# Interface mutations in a minibinder against the phage T4 late transcription coactivator

The target was the late transcription coactivator of Enterobacteria phage T4.

Target sequence: MTQFSLNDIRPVDETGLSEKELSIKKEKDEIAKLLDRQENGFIIEKMVEEFGMSYLEATTAFLEENSIPETQFAKFIPSGIIEKIQSEAIDENLLRPSVVRCEKTNTLDFLL

Starting minibinder sequence: PSPMERFIAALLTIQRLIKKGEHEEAVRVFIEFSKGAKSPESKEYARILRRPLKLMLKRKAANQ

Here is the predicted structure of the unmutated complex.
């Protein structure tokens, strides 16, 4: 006689859910990460507005304050902020003809 | 990682190092990024990144 027909329920902890429940949990976790990223974006935008920082400055400060490695920025920083950082960096190479005496508010000025 | 992700990570790292006054290390980060820039997109990012660092080096030399 074999006892291989046990209806033993595998030990199920919070991470050992059924295959379908694991899939649903993964989807919820991704949505939660997206929502957290948006809130991080709002915090960064507030820093830009309140302190007159560039987006590069504000994002760098945010990552440092939260001990987030720069290589992992994509997990925590929404793409809208990244696009603004990218645009600021590119604007240095697109000289605007103007009477501007080296605009000091440009992100790239800060790098210098 | 994508060329864009590498660029943003390098830019963020350089900004932190400049803020700390570690200008030589910031230059090293740029050099490493440039060495790894094989695709046309990555090479364009290296060009964009070079100018701020070049001006920073000129400013540092003038302050000696």
């Amino acid at each position: 006689m074999t006892q291989f027909s046990l209806n033993d329920i595998r030990p199920v902890d919070e991470t050992g859910l059924s295959e379908k429940e694991l899939s649903i949990k993964k989807e919820k976790d991704e949505i939660a990460k997206l929502l957290d990223r948006q809130e991080n974006g709002f915090i960064i935008e507030k820093m830009v507005e309140e302190f007159g920082m560039s987006y590069l400055e504000a994002t760098t400060a945010f990552l440092e304050e939260n001990s987030i490695p720069e290589t992992q920025f994509a997990k925590f920083i929404p793409s809208g902020i990244i696009e603004k950082i990218q645009s600021e960096a590119i604007d240095e190479n697109l000289l605007r003809p103007s009477v501007v005496r080296c605009e000091k508010t440009n992100t790239l000025d800060f790098l210098l | 990682p994508s060329p864009m992700e590498r660029f943003i990570a390098a830019l963020l790292t350089i900004q932190r190092l400049i803020k700390k006054g570690e200008h030589e290390e910031a230059v090293r980060v740029f050099i490493e990024f440039s060495k790894g820039a094989k695709s046309p997109e990555s090479k364009e990012y290296a060009r964009i990144l070079r100018r701020p660092l070049k001006l920073m080096l000129k400013r540092k030399a003038a302050n000696q």

All structures and binding outcomes described here came from computation, not from experimental measurement.

## The central face of binder helix 1

The L11M variant was predicted to bind about as strongly as the starting design, which remained the running best. In binder helix 1, Leu11 had touched target Leu56, and the longer methionine also reached target Ile85 and Ala89. Lost contacts at binder Met4, Phe7 and Lys19 may have offset that gain.

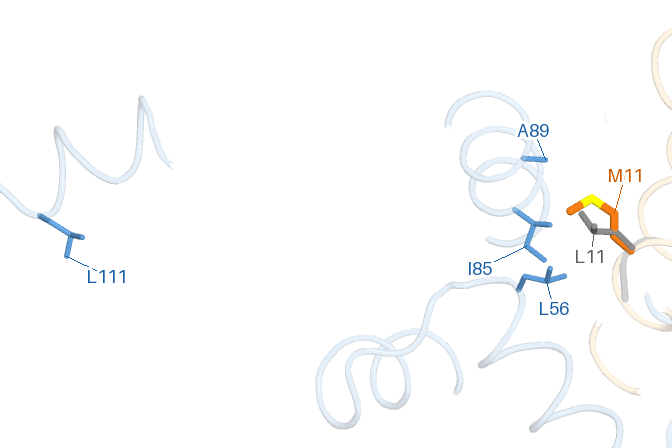
L11M beside target Leu56, Ile85 and Ala89, with the old side chain gray, the new one orange and target residues blue. Each close-up shows one of several predicted models, with close polar atoms joined by dashes; the discussion ignores those that don't recur across predictions.

Our calculations indicated that Q15F+R51I+R59T disfavored complex formation. Binder Phe15 exchanged target Leu56 for Glu57, Leu95 and Val99, while Thr59 in helix 3 reached target Glu103. Binder Ile51 could not reproduce the arginine's salt bridge to target Glu92, a plausible cost, although the binder also moved and no mutation was tested separately.

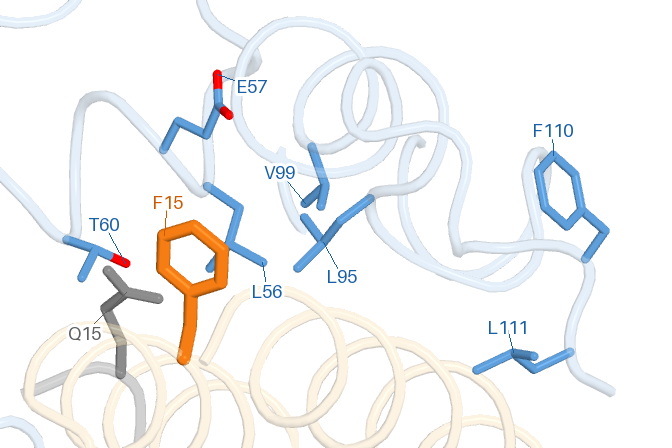
Q15F with target Leu56, Glu57, Thr60, Leu95 and Val99.

Following I8M, the modelled complex was about equally stable, and isoleucine was retained. Binder Met8 kept the contacts with target Phe73 and Ile82 and added Ile85 as the binder repositioned. This hydrophobic patch apparently accepted a flexible nonpolar substitute without rewarding it.

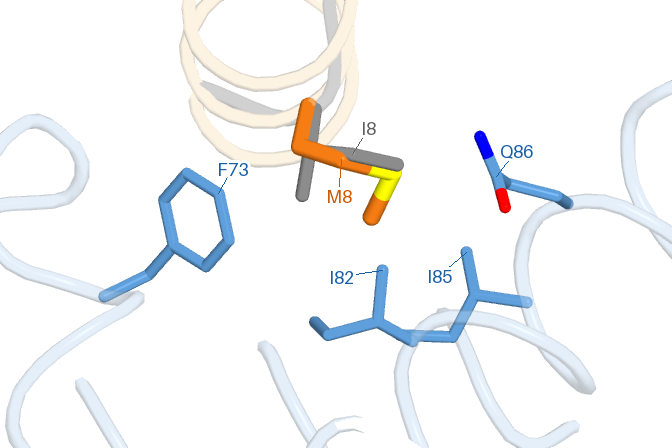
I8M among target Phe73, Ile82, Ile85 and Gln86.

For Q15N+M56L, the prediction was essentially no change, and the candidate was set aside. Binder Gln15 had rested against target Leu56 and Thr60; in an adjusted pose, the shorter asparagine kept the first contact and hydrogen-bonded to the threonine. Binder position 56 made no persistent contact with either side chain.

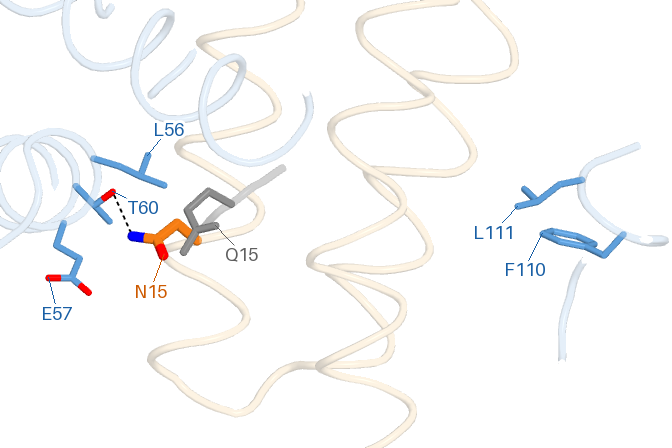
Q15N near target Leu56, Glu57 and Thr60.

The binder bearing I8L+I18V+I48K was predicted to engage the target less tightly than the running best did. Binder Leu8 still covered the hydrophobic patch, and position 18 stayed off the interface. In helix 3, Lys48 gave up the isoleucine's contact with target Ala89 and lay against target Asn93. Introducing charge at a nonpolar contact may have been costly, but this was not isolated.

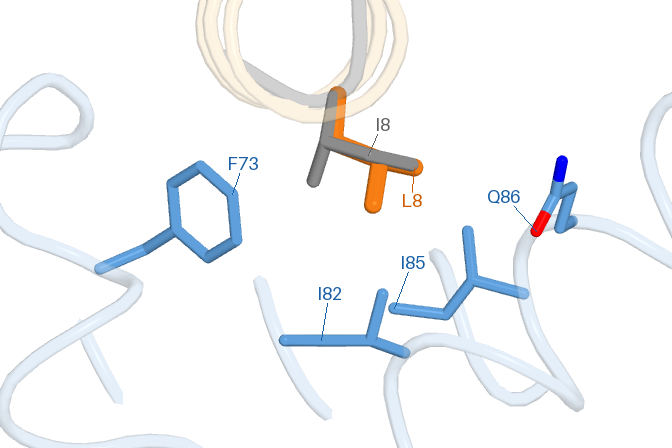
I8L with target Phe73, Ile82, Ile85 and Gln86.

The Q15N+E24D variant probably bound slightly more strongly, according to the calculations, and became the running best. Binder Asn15 again touched target Leu56 and hydrogen-bonded to Thr60 as the binder resettled, while position 24 in helix 2 had no steady partner. Because Q15N had been neutral alongside M56L, the hydrogen bond alone did not explain this small gain.

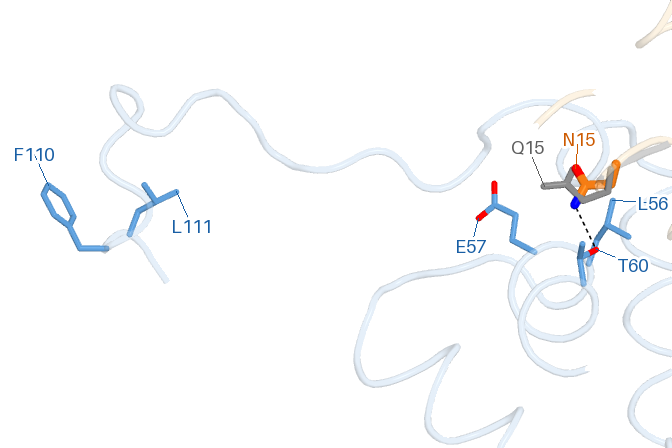
Q15N alongside target Leu56, Glu57 and Thr60.

Our calculations indicated that I8S+K20R strongly disfavored complex formation, and the binder could not be placed reliably. Binder Ile8 had nestled among target Phe73, Ile82, Ile85 and Gln86, whereas binder Lys20 had only grazed target Glu64. The small, polar serine was the likelier cause, since it would leave a largely hydrophobic site unfilled.

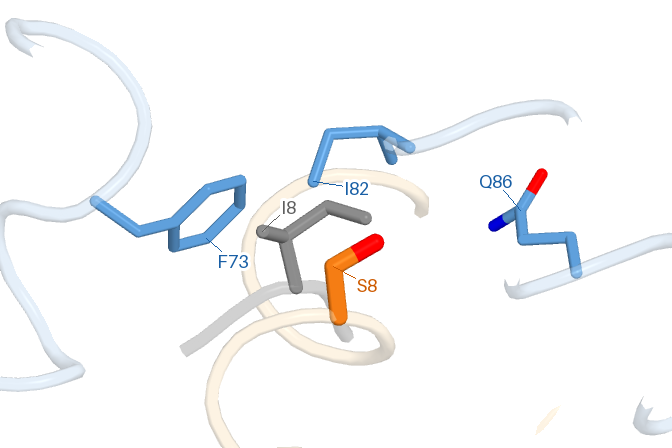
I8S with target Phe73, Ile82 and Gln86, the old binder superimposed on the new pose.

Following N15H+S42E+P52A, the modelled complex was far more stable, and all three mutations were carried forward. Binder His15 preserved the contact with target Leu56 and the hydrogen bond to Thr60, adding packing against Glu57 and Thr60. Binder positions 42 and 52 made no regular target contact before or after. Removing a proline may have steadied helix 3, although this candidate could not apportion the credit.

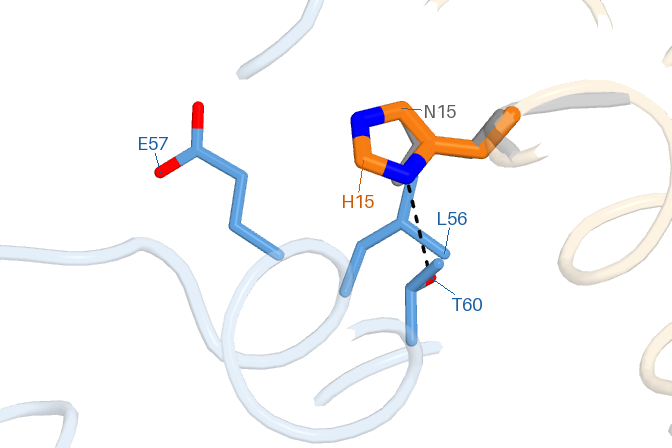
N15H beside target Leu56, Glu57 and Thr60.

For L12N+A52L, the prediction was much worse binding, with no dependable bound arrangement. Binder Leu12 had been surrounded by target Leu56, Thr59, Leu63, Glu70 and Phe73, while binder Ala52 had lacked a steady partner. A polar amide probably suited that mostly nonpolar pocket poorly, though a contribution from A52L could not be excluded.

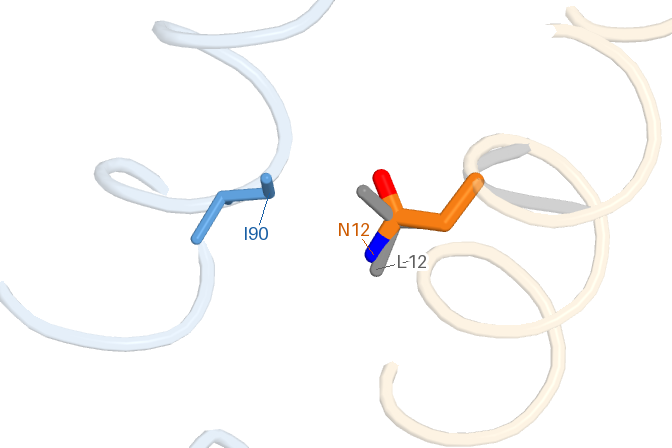
L12N with target Ile90, the old binder overlaid on the new pose.

The binder bearing H15N was expected to engage the target slightly more tightly than the running best, and replaced it. Binder Asn15 lost contact with target Glu57 but kept Leu56 and the hydrogen bond to Thr60, and binder Lys20 gained a salt bridge to target Glu64. This reversion implied that the earlier large gain came from S42E, P52A or both.

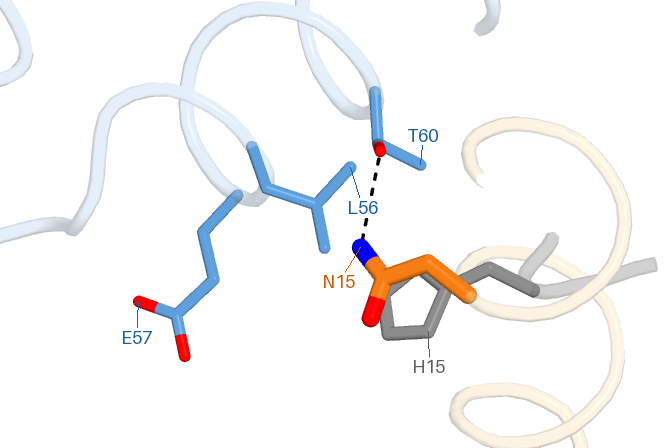
H15N beside target Leu56, Glu57 and Thr60.

The A10S variant was predicted to bind about as strongly and was not retained. Neither alanine nor serine at this helix 1 position made lasting contact with the target, so the added hydroxyl presumably had little to contribute.

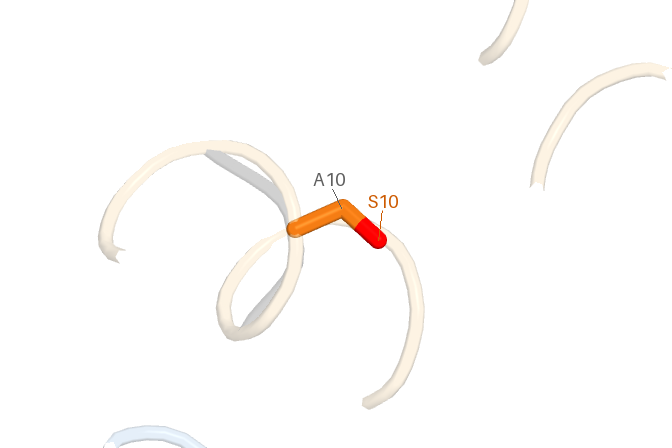
A10S, with no target residue near enough to be drawn.

## Binder helix 1 along target residues 56 to 73

Our calculations indicated that L12I+R16T strongly disfavored complex formation. Binder Ile12 kept target Leu63, Glu70 and Phe73 but lost Leu56 and Thr59, suggesting that its β-branched shape fitted the pocket less well. Binder Thr16 offered only a hydrogen bond to target Glu70, where arginine had formed a salt bridge. Either change could have contributed.

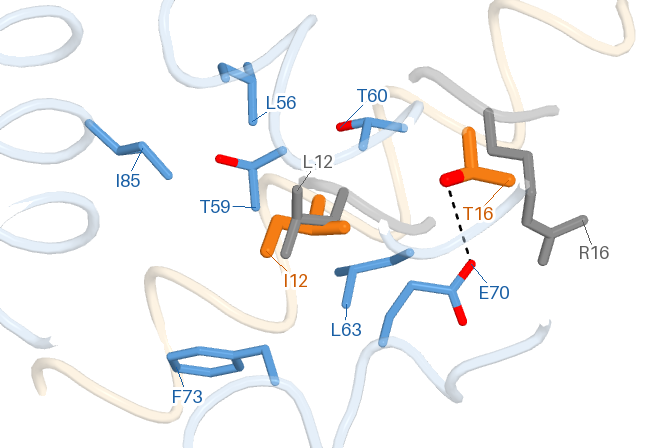
L12I+R16T with target Leu56, Thr59, Leu63, Glu70 and Phe73.

Following R16H, the modelled complex was less stable. Binder His16 lay against target Glu64 and Glu70, but the salt bridge to Glu70 disappeared, as did that between binder Lys20 and target Glu64. Histidine, shorter than arginine and mostly uncharged at neutral pH, was probably a poorer match for this acidic surface.

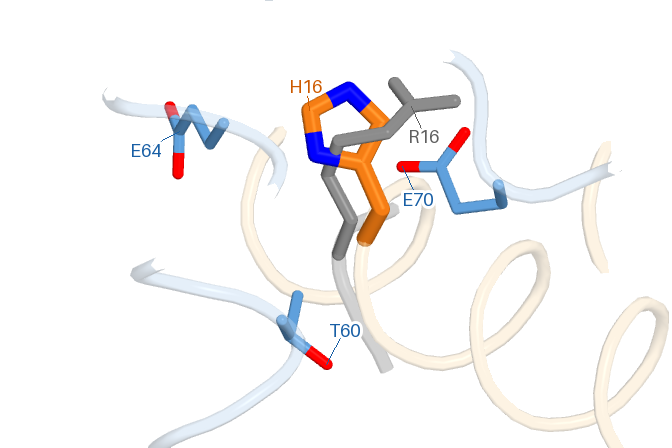
R16H near target Thr60, Glu64 and Glu70.

For K20R+R50K, the computed verdict was little or no change, and the running best stood. Binder Arg20 preserved the lysine's salt bridge to target Glu64, and binder position 50 had no consistent partner either way. Tolerance of these charge-conserving swaps further implicated serine in the I8S+K20R result.

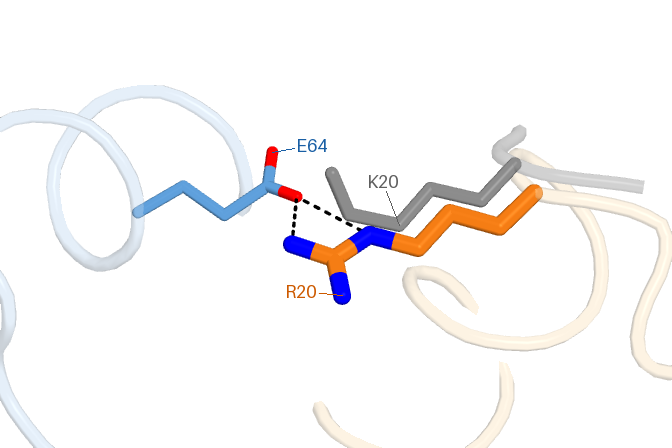
K20R beside target Glu64.

The binder bearing L11F+L12R was predicted to engage the target far less tightly than the running best did, and no trustworthy pose emerged. Both binder leucines had contacted target Leu56, with Leu12 filling the adjoining pocket. Burying arginine's charge there would probably be expensive, and the bulkier Phe11 may have added crowding.

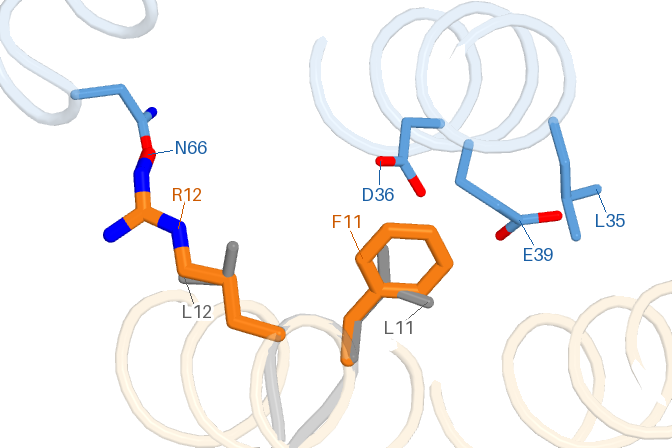
L11F+L12R with target Leu35, Asp36, Glu39 and Asn66, the old binder superimposed on the new pose.

## Binder helix 3 and the polar end of helix 1

The N15H+R59K variant probably bound less strongly, by our calculations. Binder His15 kept the hydrogen bond to target Thr60 and reached Glu57 and Leu95, while binder Lys59, unlike the preceding arginine, hydrogen-bonded to the target Leu95 backbone. Binder Ile8 lost target Gln86, however, and binder Lys20 lost its salt bridge, which may have outweighed the additions.

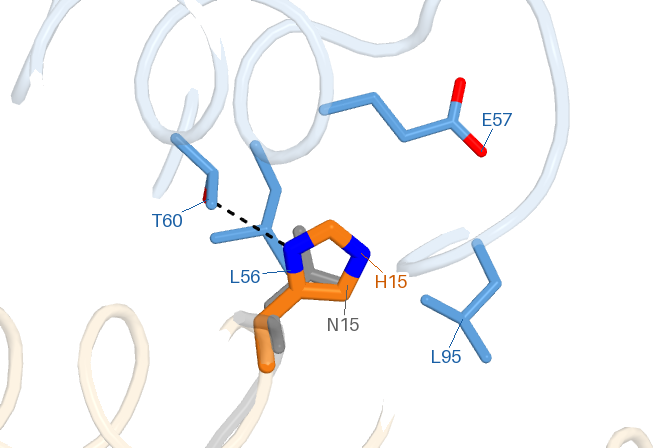
N15H with target Leu56, Glu57, Thr60 and Leu95.

Our calculations indicated that K54I was roughly neutral toward complex formation, and it was not adopted. Binder Lys54 had made no sustained contact, whereas isoleucine met target Leu108 and Leu111, and binder Val27 and Phe30 also touched this C-terminal stretch. The chain end may have been too mobile for this hydrophobic packing to help.

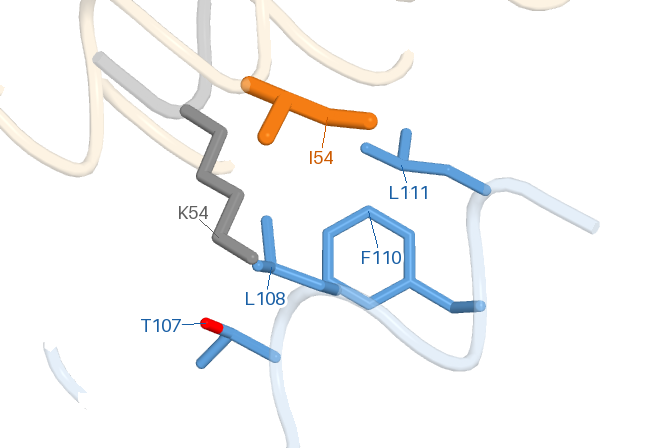
K54I near target Thr107, Leu108, Phe110 and Leu111.

Following K20H+A52Q, the modelled complex was slightly more stable, and both mutations were kept. Binder His20 replaced the salt bridge to target Glu64 with a hydrogen bond and close packing. Binder Gln52 extended farther than alanine had, touching target Ala89 and hydrogen-bonding to target Glu92. The small gain could not be assigned to either mutation alone.

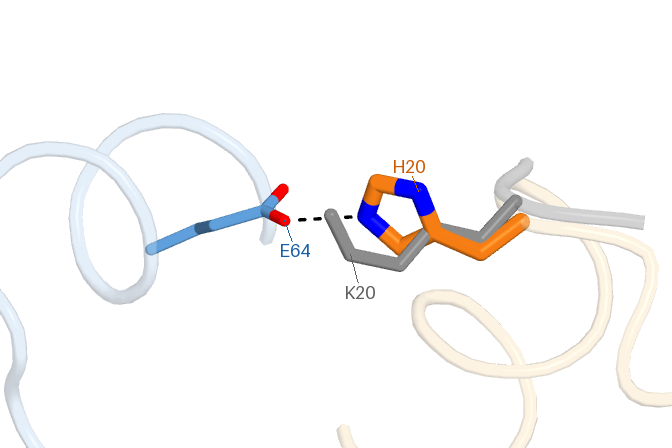
K20H beside target Glu64.

## The whole interface

The K20H+A52Q candidate was the best overall. It differed from the starting design by Q15N+K20H+E24D+S42E+P52Q and was predicted to bind far better, with a confidently modelled interface.

Final minibinder sequence: PSPMERFIAALLTINRLIKHGEHDEAVRVFIEFSKGAKSPEEKEYARILRRQLKLMLKRKAANQ

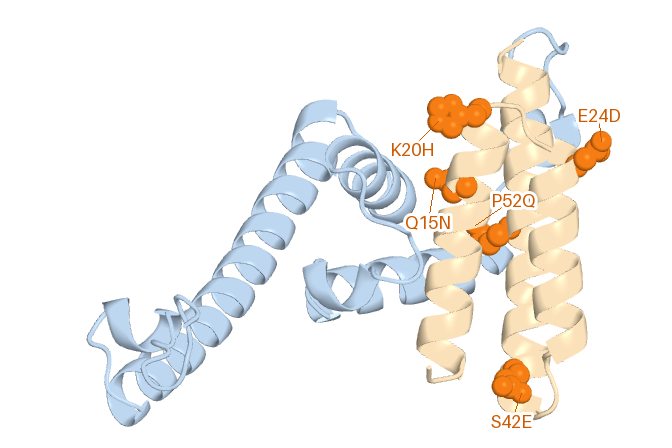
The final complex, with the target pale blue, the binder pale orange and side chains that differ from the start shown as orange spheres.

The predictions favored a hydrophobic center on binder helix 1. Leucine at position 12 suited the pocket lined by target Leu56, Thr59, Leu63 and Phe73, and position 8 called for a substantial nonpolar side chain, such as isoleucine or methionine, against target Phe73, Ile82 and Ile85. Binder position 11 accepted leucine or methionine.

Around this center, the calculations preferred arginine at binder position 16, paired with target Glu70, and marginally preferred asparagine to histidine at position 15, hydrogen-bonded to target Thr60. Binder position 20 could meet target Glu64 with lysine, arginine or histidine. On helix 3, the favored design placed nonpolar Ile48 against target Ala89 and polar Gln52 beside target Glu92. The largest gain accompanied the joint replacement of binder Ser42 and Pro52, possibly through helix stability.

The predictions argued against polar or charged residues at binder positions 8 and 12 and against giving up Arg16; even isoleucine at position 12 was suspect. Of these warnings, only that for Arg16 rested on a single mutation. Extra peripheral contacts did not reliably improve predicted binding.